# Antibody mutations at the interface with a SpoVT-AbrB domain protein

The target is a SpoVT-AbrB domain-containing protein from Bacillaceae.

Target sequence: MSSMVCETRTFNKSGTITLPYKWRQQFGLLPGRLAELIYRNNCLTIKQAVTESTHNKRYISEKGTVHIPKELRDEMGITHHSPYSIHINEKEKCFVIKTE

Starting antibody Fv, with heavy (H:) and light (L:) chains each numbered sequentially: VH: QVQLVESGGGVVRPGRSLRLSCAASGFTFRKYEMNWVRQAPGKGLEWVAYIGSSGSTGYYRDSVKGRFTISRDDSKNTLYLQMNSLRTEDTAVYYCARGLGGSDPDESPGGFREVWGLGTTVTVSS VL: DIVMTQSPLSLSVTPGEPASISCRSSQSYDDEDADALIDWYLQKPGHSPQLLIYLVSRRASGVPDRFSGSGSGTEYTLKISRVEAEDVGVYYCMQYIEDPFTFGQGTKLEIK

A model of the two together, with the target as the first chain:
């Protein structure tokens, strides 16, 4: 499993994550399309939505930003200023958001 | 075709309860977030609640928290709104609206609330 | 709550002429990591609302290209390049970034 750490950030008031341009382009996470969000084992995975999925889905904005659904923010226990780090998995073509 | 049909509206006194239903057909209901939006007579639109496709937690506007409960039964393709402790200001037409979900090629990419029902009327008066 | 303020609240337009409706948010969405999520809806007389524009500027399926949306920060605009009789109704903007999701007051469009 290949994983690269991009950076550490804090959640803003809106509960959004802007995906690094280079990697979101490679992973097919393009403006106007749907990302799916999967929270499991203290990690939030963001990847291109697939047809049969029942996971939460959100539009990718023109700036490459994805809003985290309130139900997931509640499950993750995050608030304004909660720290997180962005990782990538090139093999799975996804972002992995880790909270601490 | 894709369709949402609300029912369960009526006339009740303040403090009473009503349960609204929204029957969905023509799409894979379990894949979509669902919403309730209301419109008081002669007024604009007001979001009331939504429930995610996982179906476990509802989210509400402040004025209805603790009184209203949104839920879904994916086996029946039905969305519900249990409305307790009704007040005169809850008087409105209640619409269900399909939210985000589904990425089937034959479906719209899904603007937020692109599919709406015809509404069911709730009147709360003494 | 984020207040969405529409202007004008009423608009009377000669068929074939352009129309423009503004929506101002009480809070800016242009912070470093945020982007605005603004929808526009049309409610024709006697009908339920229908989505016209999502993500500020993207047209919903089946919406004619005479409808366009734009904006950033606190100012958002819906434009109709040539108004037709079928465009009559009440137009609403909506933000869906922050709970609770909120609509503007509505703009009634009529034909002159």
């Amino acid at each position: 499993m290949s994983s690269m750490v991009c950076e550490t950030r804090t959640f803003n008031k809106s509960g959004t994550i802007t995906l690094p341009y280079k990697w979101r382009q490679q992973f097919g996470l393009l403006p106007g399309r749907l990302a799916e969000l999967i929270y499991r084992n203290n990690c939030l995975t963001i990847k291109q939505a697939v047809t049969e999925s029942t996971h939460n889905k959100r539009y990718i904005s023109e700036k490459g930003t994805v809003h985290i659904p309130k139900e997931l923010r509640d499950e993750m226990g995050i608030t304004h200023h909660s720290p997180y780090s962005i990782h990538i998995n090139e093999k799975e073509k996804c972002f992995v958001i880790k909270t601490e | 075709q894709v369709q949402l049909v609300e029912s369960g509206g009526g006339v009740v006194r303040p403090g009473r309860s009503l349960r609204l239903s929204c029957a969905a057909s023509g799409f894979t209901f379990r894949k979509y977030e669902m919403n309730w939006v209301r419109q008081a007579p002669g007024k604009g639109l007001e979001w009331v609640a939504y429930i995610g496709s996982s179906g476990s937690t509802g989210y509400y506007r402040d004025s209805v928290k603790g009184r209203f409960t949104i839920s879904r039964d994916d086996s029946k393709n039905t969305l519900y709104l249990q409305m307790n402790s009704l007040r005169t200001e809850d008087t409105a037409v209640y619409y269900c609206a399909r939210g985000l979900g589904g990425s089937d090629p034959d479906e719209s990419p899904g603007g937020f609330r692109e599919v709406w029902g015809l509404g069911t009327t709730v009147t709360v008066s003494s | 709550d984020i207040v969405m303020t529409q202007s004008p609240l009423s608009l009377s337009v000669t068929p074939g002429e352009p129309a423009s409706i503004s929506c101002r948010s009480s809070q800016s969405y242009d912070d470093e990591d945020a982007d605005a999520l603004i929808d526009w809806y049309l409610q024709k007389p006697g009908h339920s609302p229908q989505l016209l524009i999502y993500l500020v500027s993207r047209r919903a399926s089946g919406v004619p290209d005479r409808f366009s949306g734009s904006g950033s920060g606190t100012e958002y605009t819906l434009k109709i390049s040539r108004v037709e009789a079928e465009d009559v109704g009440v137009y609403y903007c909506m933000q869906y970034i922050e709970d609770p999701f909120t609509f503007g007051q509505g703009t009634k469009l009529e034909i002159k």

Every structure here is computed, and every statement about binding is a prediction drawn from the score of a modeled interface, not a measurement.

## The heavy CDR3 and the light-chain loops

What happens with tyrosine in place of H:Gly111, in CDR-H3? The design is level with the starting sequence by the score. The glycine backbone hydrogen bonds to target Tyr59, whereas the new tyrosine finds no lasting partner. Target Tyr59 trades its packing against L:Tyr54 for packing against H:Pro109, and the antibody's own H:Tyr59 loses a hydrogen bond to the backbone of target Lys70. These changes may roughly offset one another. Only a mutation that improves the score enters the parent sequence, on which the next design is built, so this one is set aside.

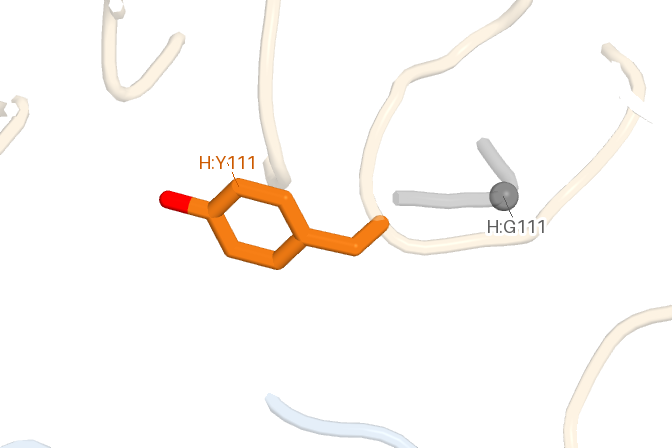
Tyrosine (orange) in place of H:Gly111 (gray), with the old binder laid onto the new pose and no target residue, blue in these close-ups, near enough to draw. Only one of the repeated predictions is pictured each time, with dashes for its possible hydrogen bonds; the description keeps to bonds found in a majority of the models.

How does lysine fare in place of L:Arg58, in CDR-L2? This design is expected to be a weaker binder. Arginine hydrogen bonds to the backbone of target Pro31, rests against target Gly32 and forms a salt bridge with target Glu62. The lysine complex cannot be modeled reliably, so its contacts are unknown. Lysine keeps the charge but lacks the flat guanidinium group that can donate hydrogen bonds in several directions, which suggests that charge alone is not enough.

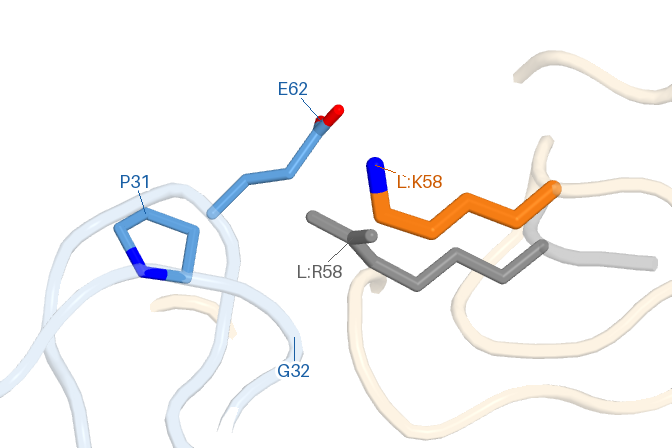
Lysine in place of L:Arg58, with target Pro31, Gly32 and Glu62.

And lysine in place of H:Leu100, in CDR-H3? By the score, it is inferior to the parent sequence. Leucine lies against target Arg58 and Tyr59, and the variant yields no trustworthy pose for comparison. A plausible reading is that a positive charge is unwelcome beside the target's arginine, where a nonpolar side chain fits without repulsion.

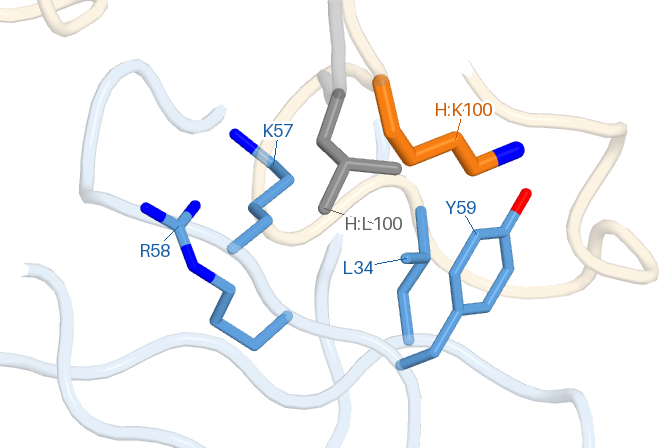
Lysine in place of H:Leu100, laid onto the earlier design's pose, with target Leu34, Lys57, Arg58 and Tyr59.

What does leucine do in place of L:Asp31, in CDR-L1? Predicted binding is essentially unchanged. The aspartate only grazes target Asn12, and leucine holds no consistent contact, so little seems to be at stake. Elsewhere, L:Tyr96 comes to lie against target Tyr59 and L:Asp99 against target Lys70, while H:Gly110 loses its backbone hydrogen bond to target Tyr59. The starting sequence remains the parent.

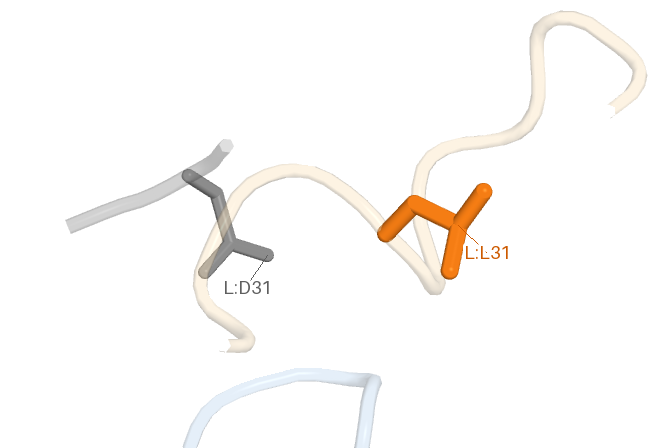
Leucine in place of L:Asp31, with the old binder laid onto the new pose and no target residue close enough to show.

## The heavy CDR2 and other contact loops

What follows from isoleucine in place of H:Ser53, in CDR-H2? The design is superior by the score and becomes the parent sequence. Serine hydrogen bonds to the backbone of target Thr54. Isoleucine instead packs against His55 and Asn56 in the same target loop, and its backbone hydrogen bonds to target Glu71. Nearby, H:Lys31 takes over from H:Arg30 in touching target Thr54, and H:Tyr59 loses its bond to the backbone of target Lys70. The branched hydrocarbon probably covers this loop better than a small hydroxyl can: even polar residues offer surfaces to pack against.

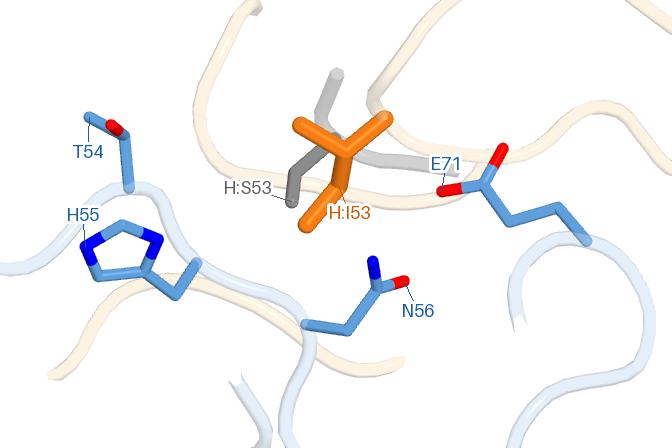
Isoleucine in place of H:Ser53, with target Thr54, His55, Asn56 and Glu71.

Back in CDR-L1, what about phenylalanine in place of L:Asp31? The score is comparable to the parent's, and aspartate stays. A glancing contact with target Asn12 gives way to an equally faint one with target Lys63. The ring apparently finds no surface against which to bury itself.

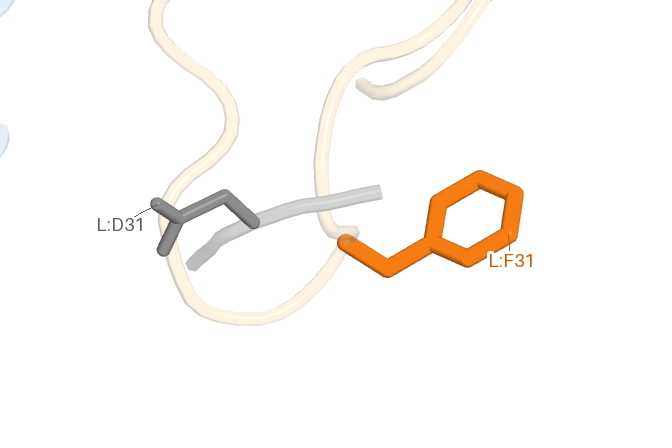
Phenylalanine in place of L:Asp31, with the old binder laid onto the new pose and no target residue within drawing range.

How does the interface respond to glutamate in place of H:Tyr59, in CDR-H2? This design is expected to bind about as well as the parent sequence, which is kept. Tyrosine lies along a target helix, packing against Lys70 and Glu71 and hydrogen bonding to Asp74 and the Glu71 backbone. Glutamate replaces all this with a salt bridge to target Lys70, while L:Asp35 loses one to target Lys63. The new charge pair may make up for the missing ring.

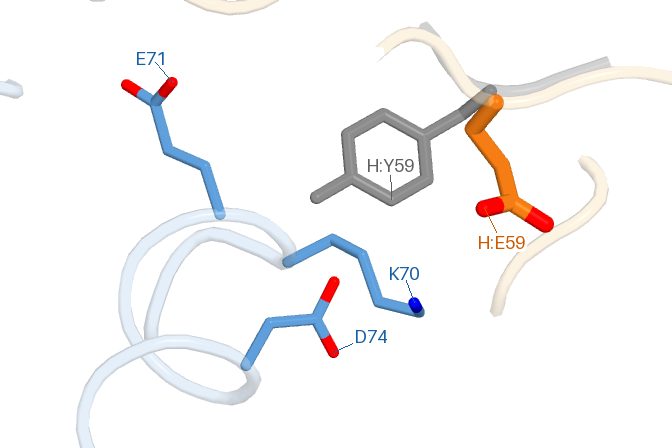
Glutamate in place of H:Tyr59, with target Lys70, Glu71 and Asp74.

What comes of alanine in place of H:Ser103, in CDR-H3? It makes no real difference to the score and is not carried forward. Serine hydrogen bonds to the backbone of target Val50, whereas alanine nestles against target Ala49 and Val50. H:Lys31 also loses touch with target Thr54. A small polar contact and a small nonpolar one seem to be worth about the same here.

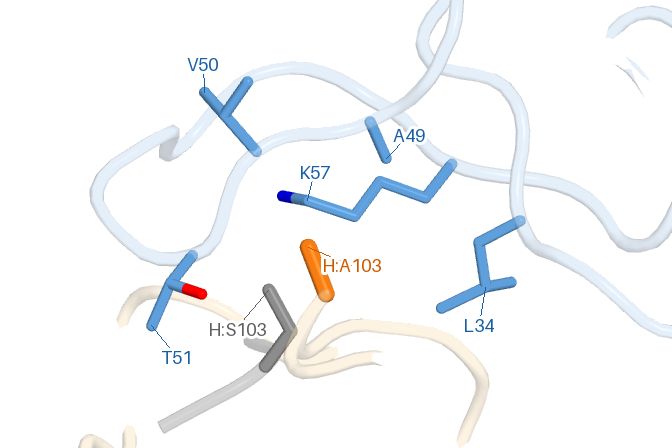
Alanine in place of H:Ser103, with target Leu34, Ala49, Val50, Thr51 and Lys57.

What is the effect of tryptophan in place of H:Ser54, in CDR-H2? The design is neither superior nor inferior by the score, so serine remains. Serine hydrogen bonds to target Glu71. Tryptophan bonds to the same residue through its backbone and spreads over target Glu71, Leu72 and Glu75. The contacts do not explain why that extra packing earns nothing.

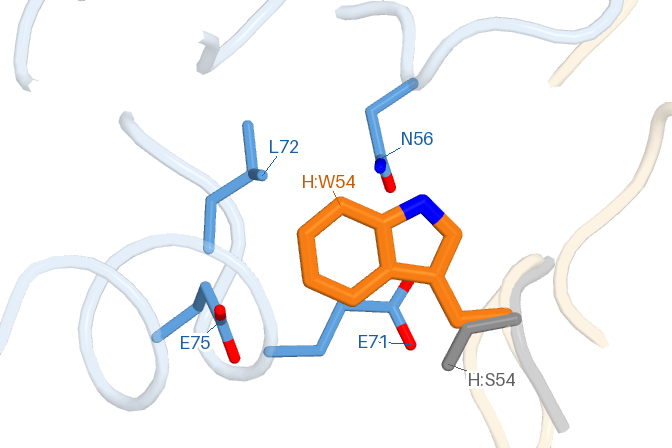
Tryptophan in place of H:Ser54, with target Asn56, Glu71, Leu72 and Glu75.

And valine in place of H:Gly110, in CDR-H3? Expected binding stays about where it is, and so does the parent sequence. Both residues hydrogen bond to target Tyr59 through the backbone. The valine side chain adds no contact, which likely accounts for the tie.

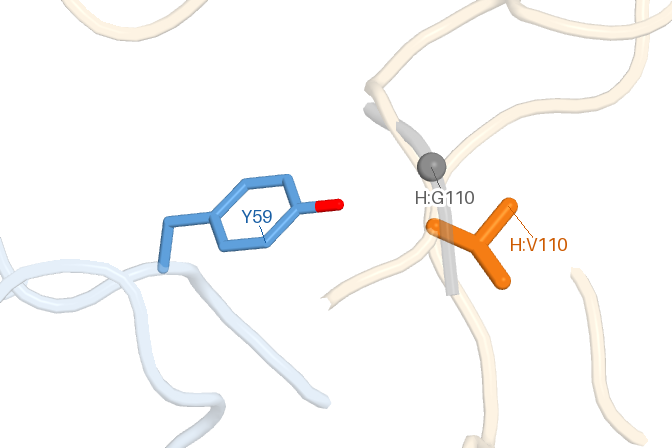
Valine in place of H:Gly110, with target Tyr59.

## The light CDR1 and CDR2

What happens with phenylalanine in place of L:Leu37, in CDR-L1? The design is expected to be a stronger binder, and L:Phe37 joins H:Ile53 in the parent sequence. Both side chains pack against His67, on a target strand, so no new partner explains the gain. A flat aromatic ring may simply meet the histidine ring more closely than branched leucine does.

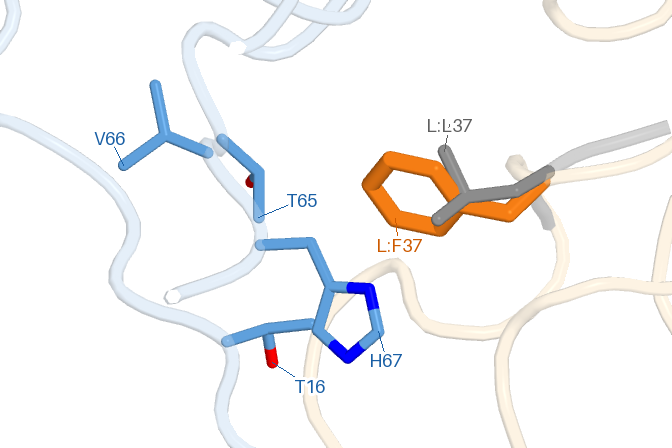
Phenylalanine in place of L:Leu37, with target Thr16, Thr65, Val66 and His67.

How does alanine do in place of L:Arg58? The result is inferior by the score. Alanine keeps none of the arginine's contacts with target Pro31, Gly32 and Glu62, presumably because a methyl group has neither the reach nor the charge. H:Tyr59 gains packing against target Glu71 and H:Gly111 gains a backbone hydrogen bond to target Tyr59, but these evidently do not compensate.

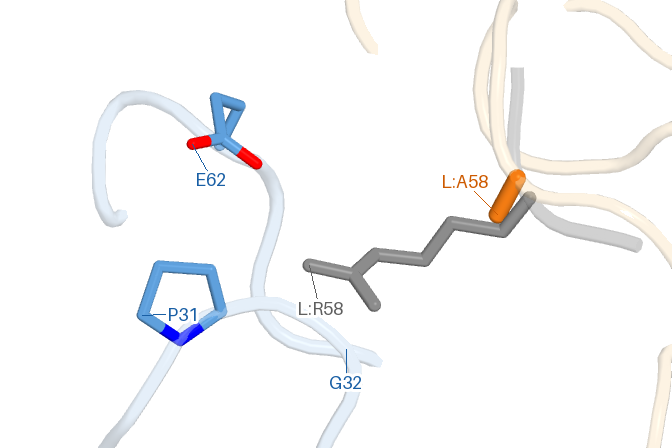
Alanine in place of L:Arg58, with target Pro31, Gly32 and Glu62.

What about a polar residue, asparagine, in place of L:Arg58? A weaker binder is again expected, and arginine stays. Asparagine can form hydrogen bonds, yet it settles on no target residue, leaving Pro31, Gly32 and Glu62 without their partner. H:Tyr59 picks up packing and a hydrogen bond at target Glu71 without rescuing the design. Together, lysine, alanine and asparagine suggest that this site rewards arginine's combination of length, charge and hydrogen-bonding geometry.

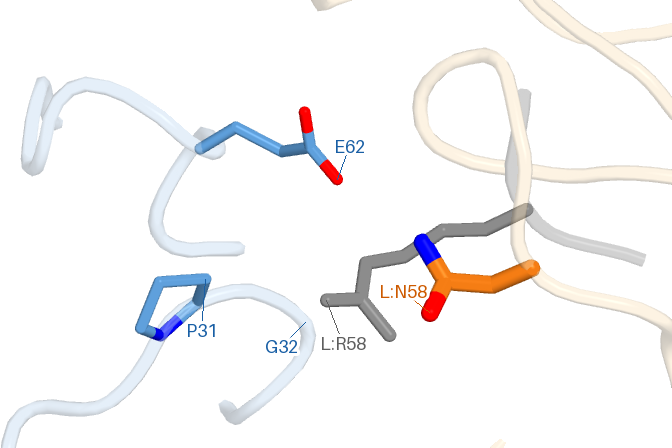
Asparagine in place of L:Arg58, with target Pro31, Gly32 and Glu62.

What does serine bring in place of L:Asp31? The design ties with the parent sequence by the score and is set aside. In the current parent, aspartate packs against target Asn12, and serine keeps that contact while adding a hydrogen bond to it. L:Asp33 also gains a hydrogen bond to target Thr18, L:Phe37 touches target Val66 and H:Tyr59 touches target Glu71. More contacts in a model need not mean stronger predicted binding.

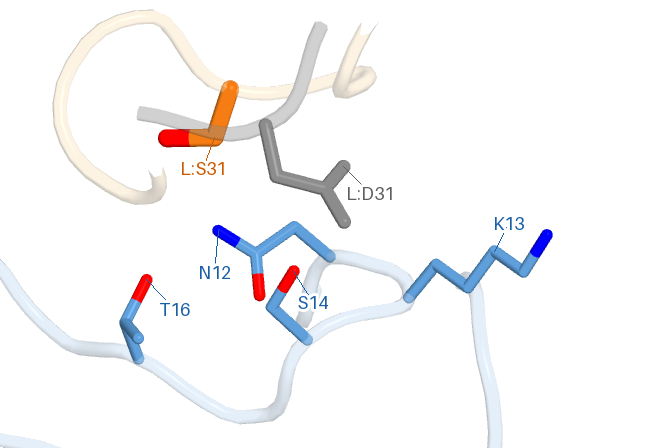
Serine in place of L:Asp31, with target Asn12, Lys13, Ser14 and Thr16.

## The heavy CDR3 and CDR2

What follows from aspartate in place of H:Phe112, in CDR-H3? By the score this design is superior, and the mutation enters the parent sequence. Phenylalanine has no stable contact with the target, whereas aspartate packs against target Tyr59 and hydrogen bonds to it through the backbone. H:Gly101 gains a backbone hydrogen bond to target Lys57, and new packing appears between H:Tyr59 and target Glu71 and between L:Arg58 and target Pro31. The aspartate forms no salt bridge with the target, so the benefit may come from letting the loop sit better along the target strand.

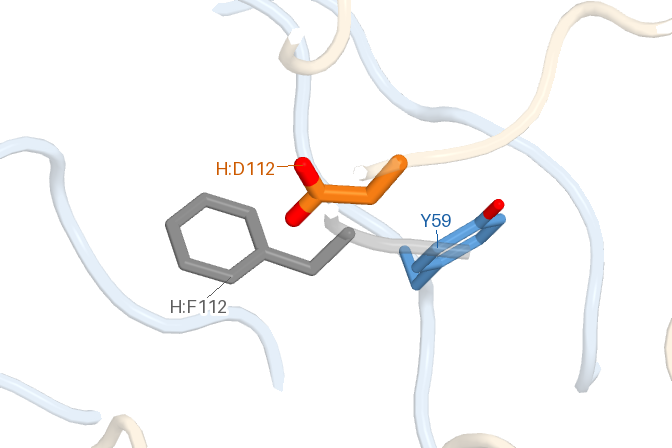
Aspartate in place of H:Phe112, with target Tyr59.

How does glycine fare in place of H:Ser54? It is expected to make a far weaker binder, and serine is retained. The hydrogen bond to target Glu71 disappears, and glycine makes no dependable contact of its own. Across the interface, L:Asp31 lets go of target Asn12 and Ser14, although H:Ile53, L:Asp33 and L:Asp35 gain contacts with target Thr54, Thr18 and Ser61, respectively. Serine and tryptophan both engage Glu71 and perform alike, so losing that link is a likely cause, perhaps compounded by glycine's flexibility.

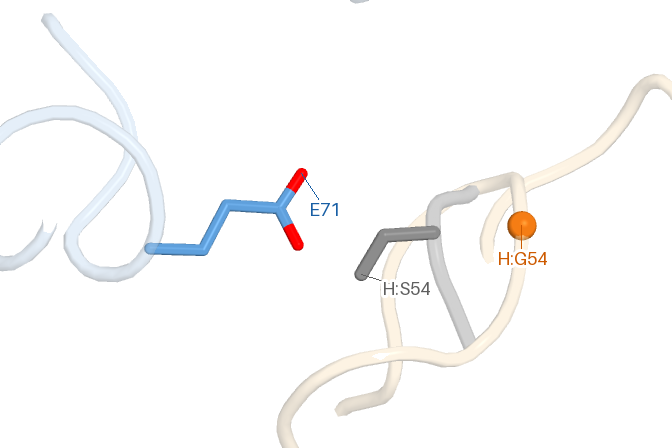
Glycine in place of H:Ser54, with target Glu71.

And histidine in place of H:Ile53? That design is inferior by the score, so isoleucine stays. Where isoleucine packs against target His55 and Asn56, histidine merely brushes them and Thr54. L:Asp31 again loses target Asn12 and Ser14. In return, L:Asp35 touches target Lys63, L:Phe37 touches target Val66 and L:Asp99 forms a salt bridge with target Arg73. Since both serine and histidine trail isoleucine, snug nonpolar packing appears to suit this position.

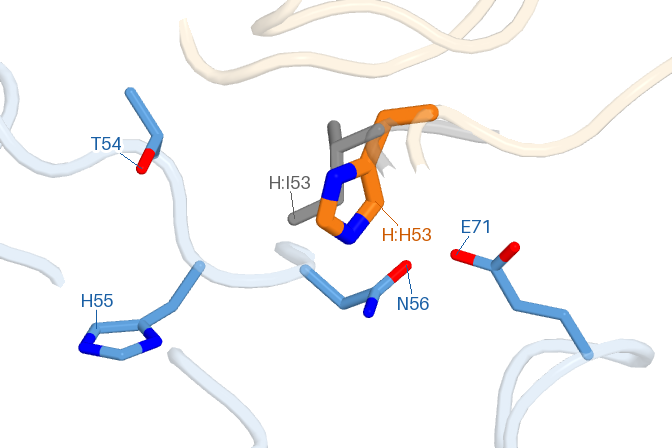
Histidine in place of H:Ile53, with target Thr54, His55, Asn56 and Glu71.

## The whole interface

The best design overall carries isoleucine in place of H:Ser53, phenylalanine in place of L:Leu37 and aspartate in place of H:Phe112. It is far superior to the starting sequence by the score, and its interface is predicted with confidence.

Final sequence: VH: QVQLVESGGGVVRPGRSLRLSCAASGFTFRKYEMNWVRQAPGKGLEWVAYIGISGSTGYYRDSVKGRFTISRDDSKNTLYLQMNSLRTEDTAVYYCARGLGGSDPDESPGGDREVWGLGTTVTVSS VL: DIVMTQSPLSLSVTPGEPASISCRSSQSYDDEDADAFIDWYLQKPGHSPQLLIYLVSRRASGVPDRFSGSGSGTEYTLKISRVEAEDVGVYYCMQYIEDPFTFGQGTKLEIK

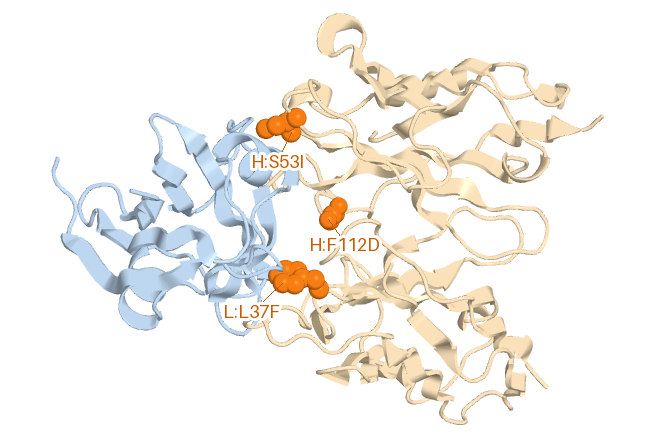
The final complex, with the target pale blue, the binder pale orange and the side chains that differ from the start as orange spheres.

What, then, does this target want from a binder? At the target strand bearing Lys57, Arg58 and Tyr59, the predictions favor nonpolar leucine at H:100 and aspartate over phenylalanine at H:112, with the CDR-H3 backbone supplying hydrogen bonds. In the model, L:Tyr54 and L:Leu55 also flank target Tyr59 and H:Glu33 pairs with target Arg58, though no mutation tests these three.

Around that center, the predictions favor a branched hydrophobic residue at H:53 against target His55 and Asn56, a residue at H:54 that keeps a hydrogen bond to target Glu71, an aromatic ring at L:37 against target His67, and arginine at L:58 for target Pro31, Gly32 and Glu62. They are indifferent to the mutations tried at L:31, H:59, H:103, H:110 and H:111. They disfavor lysine at H:100, serine or histidine at H:53, every tested replacement for L:Arg58 and, most strongly, glycine at H:54.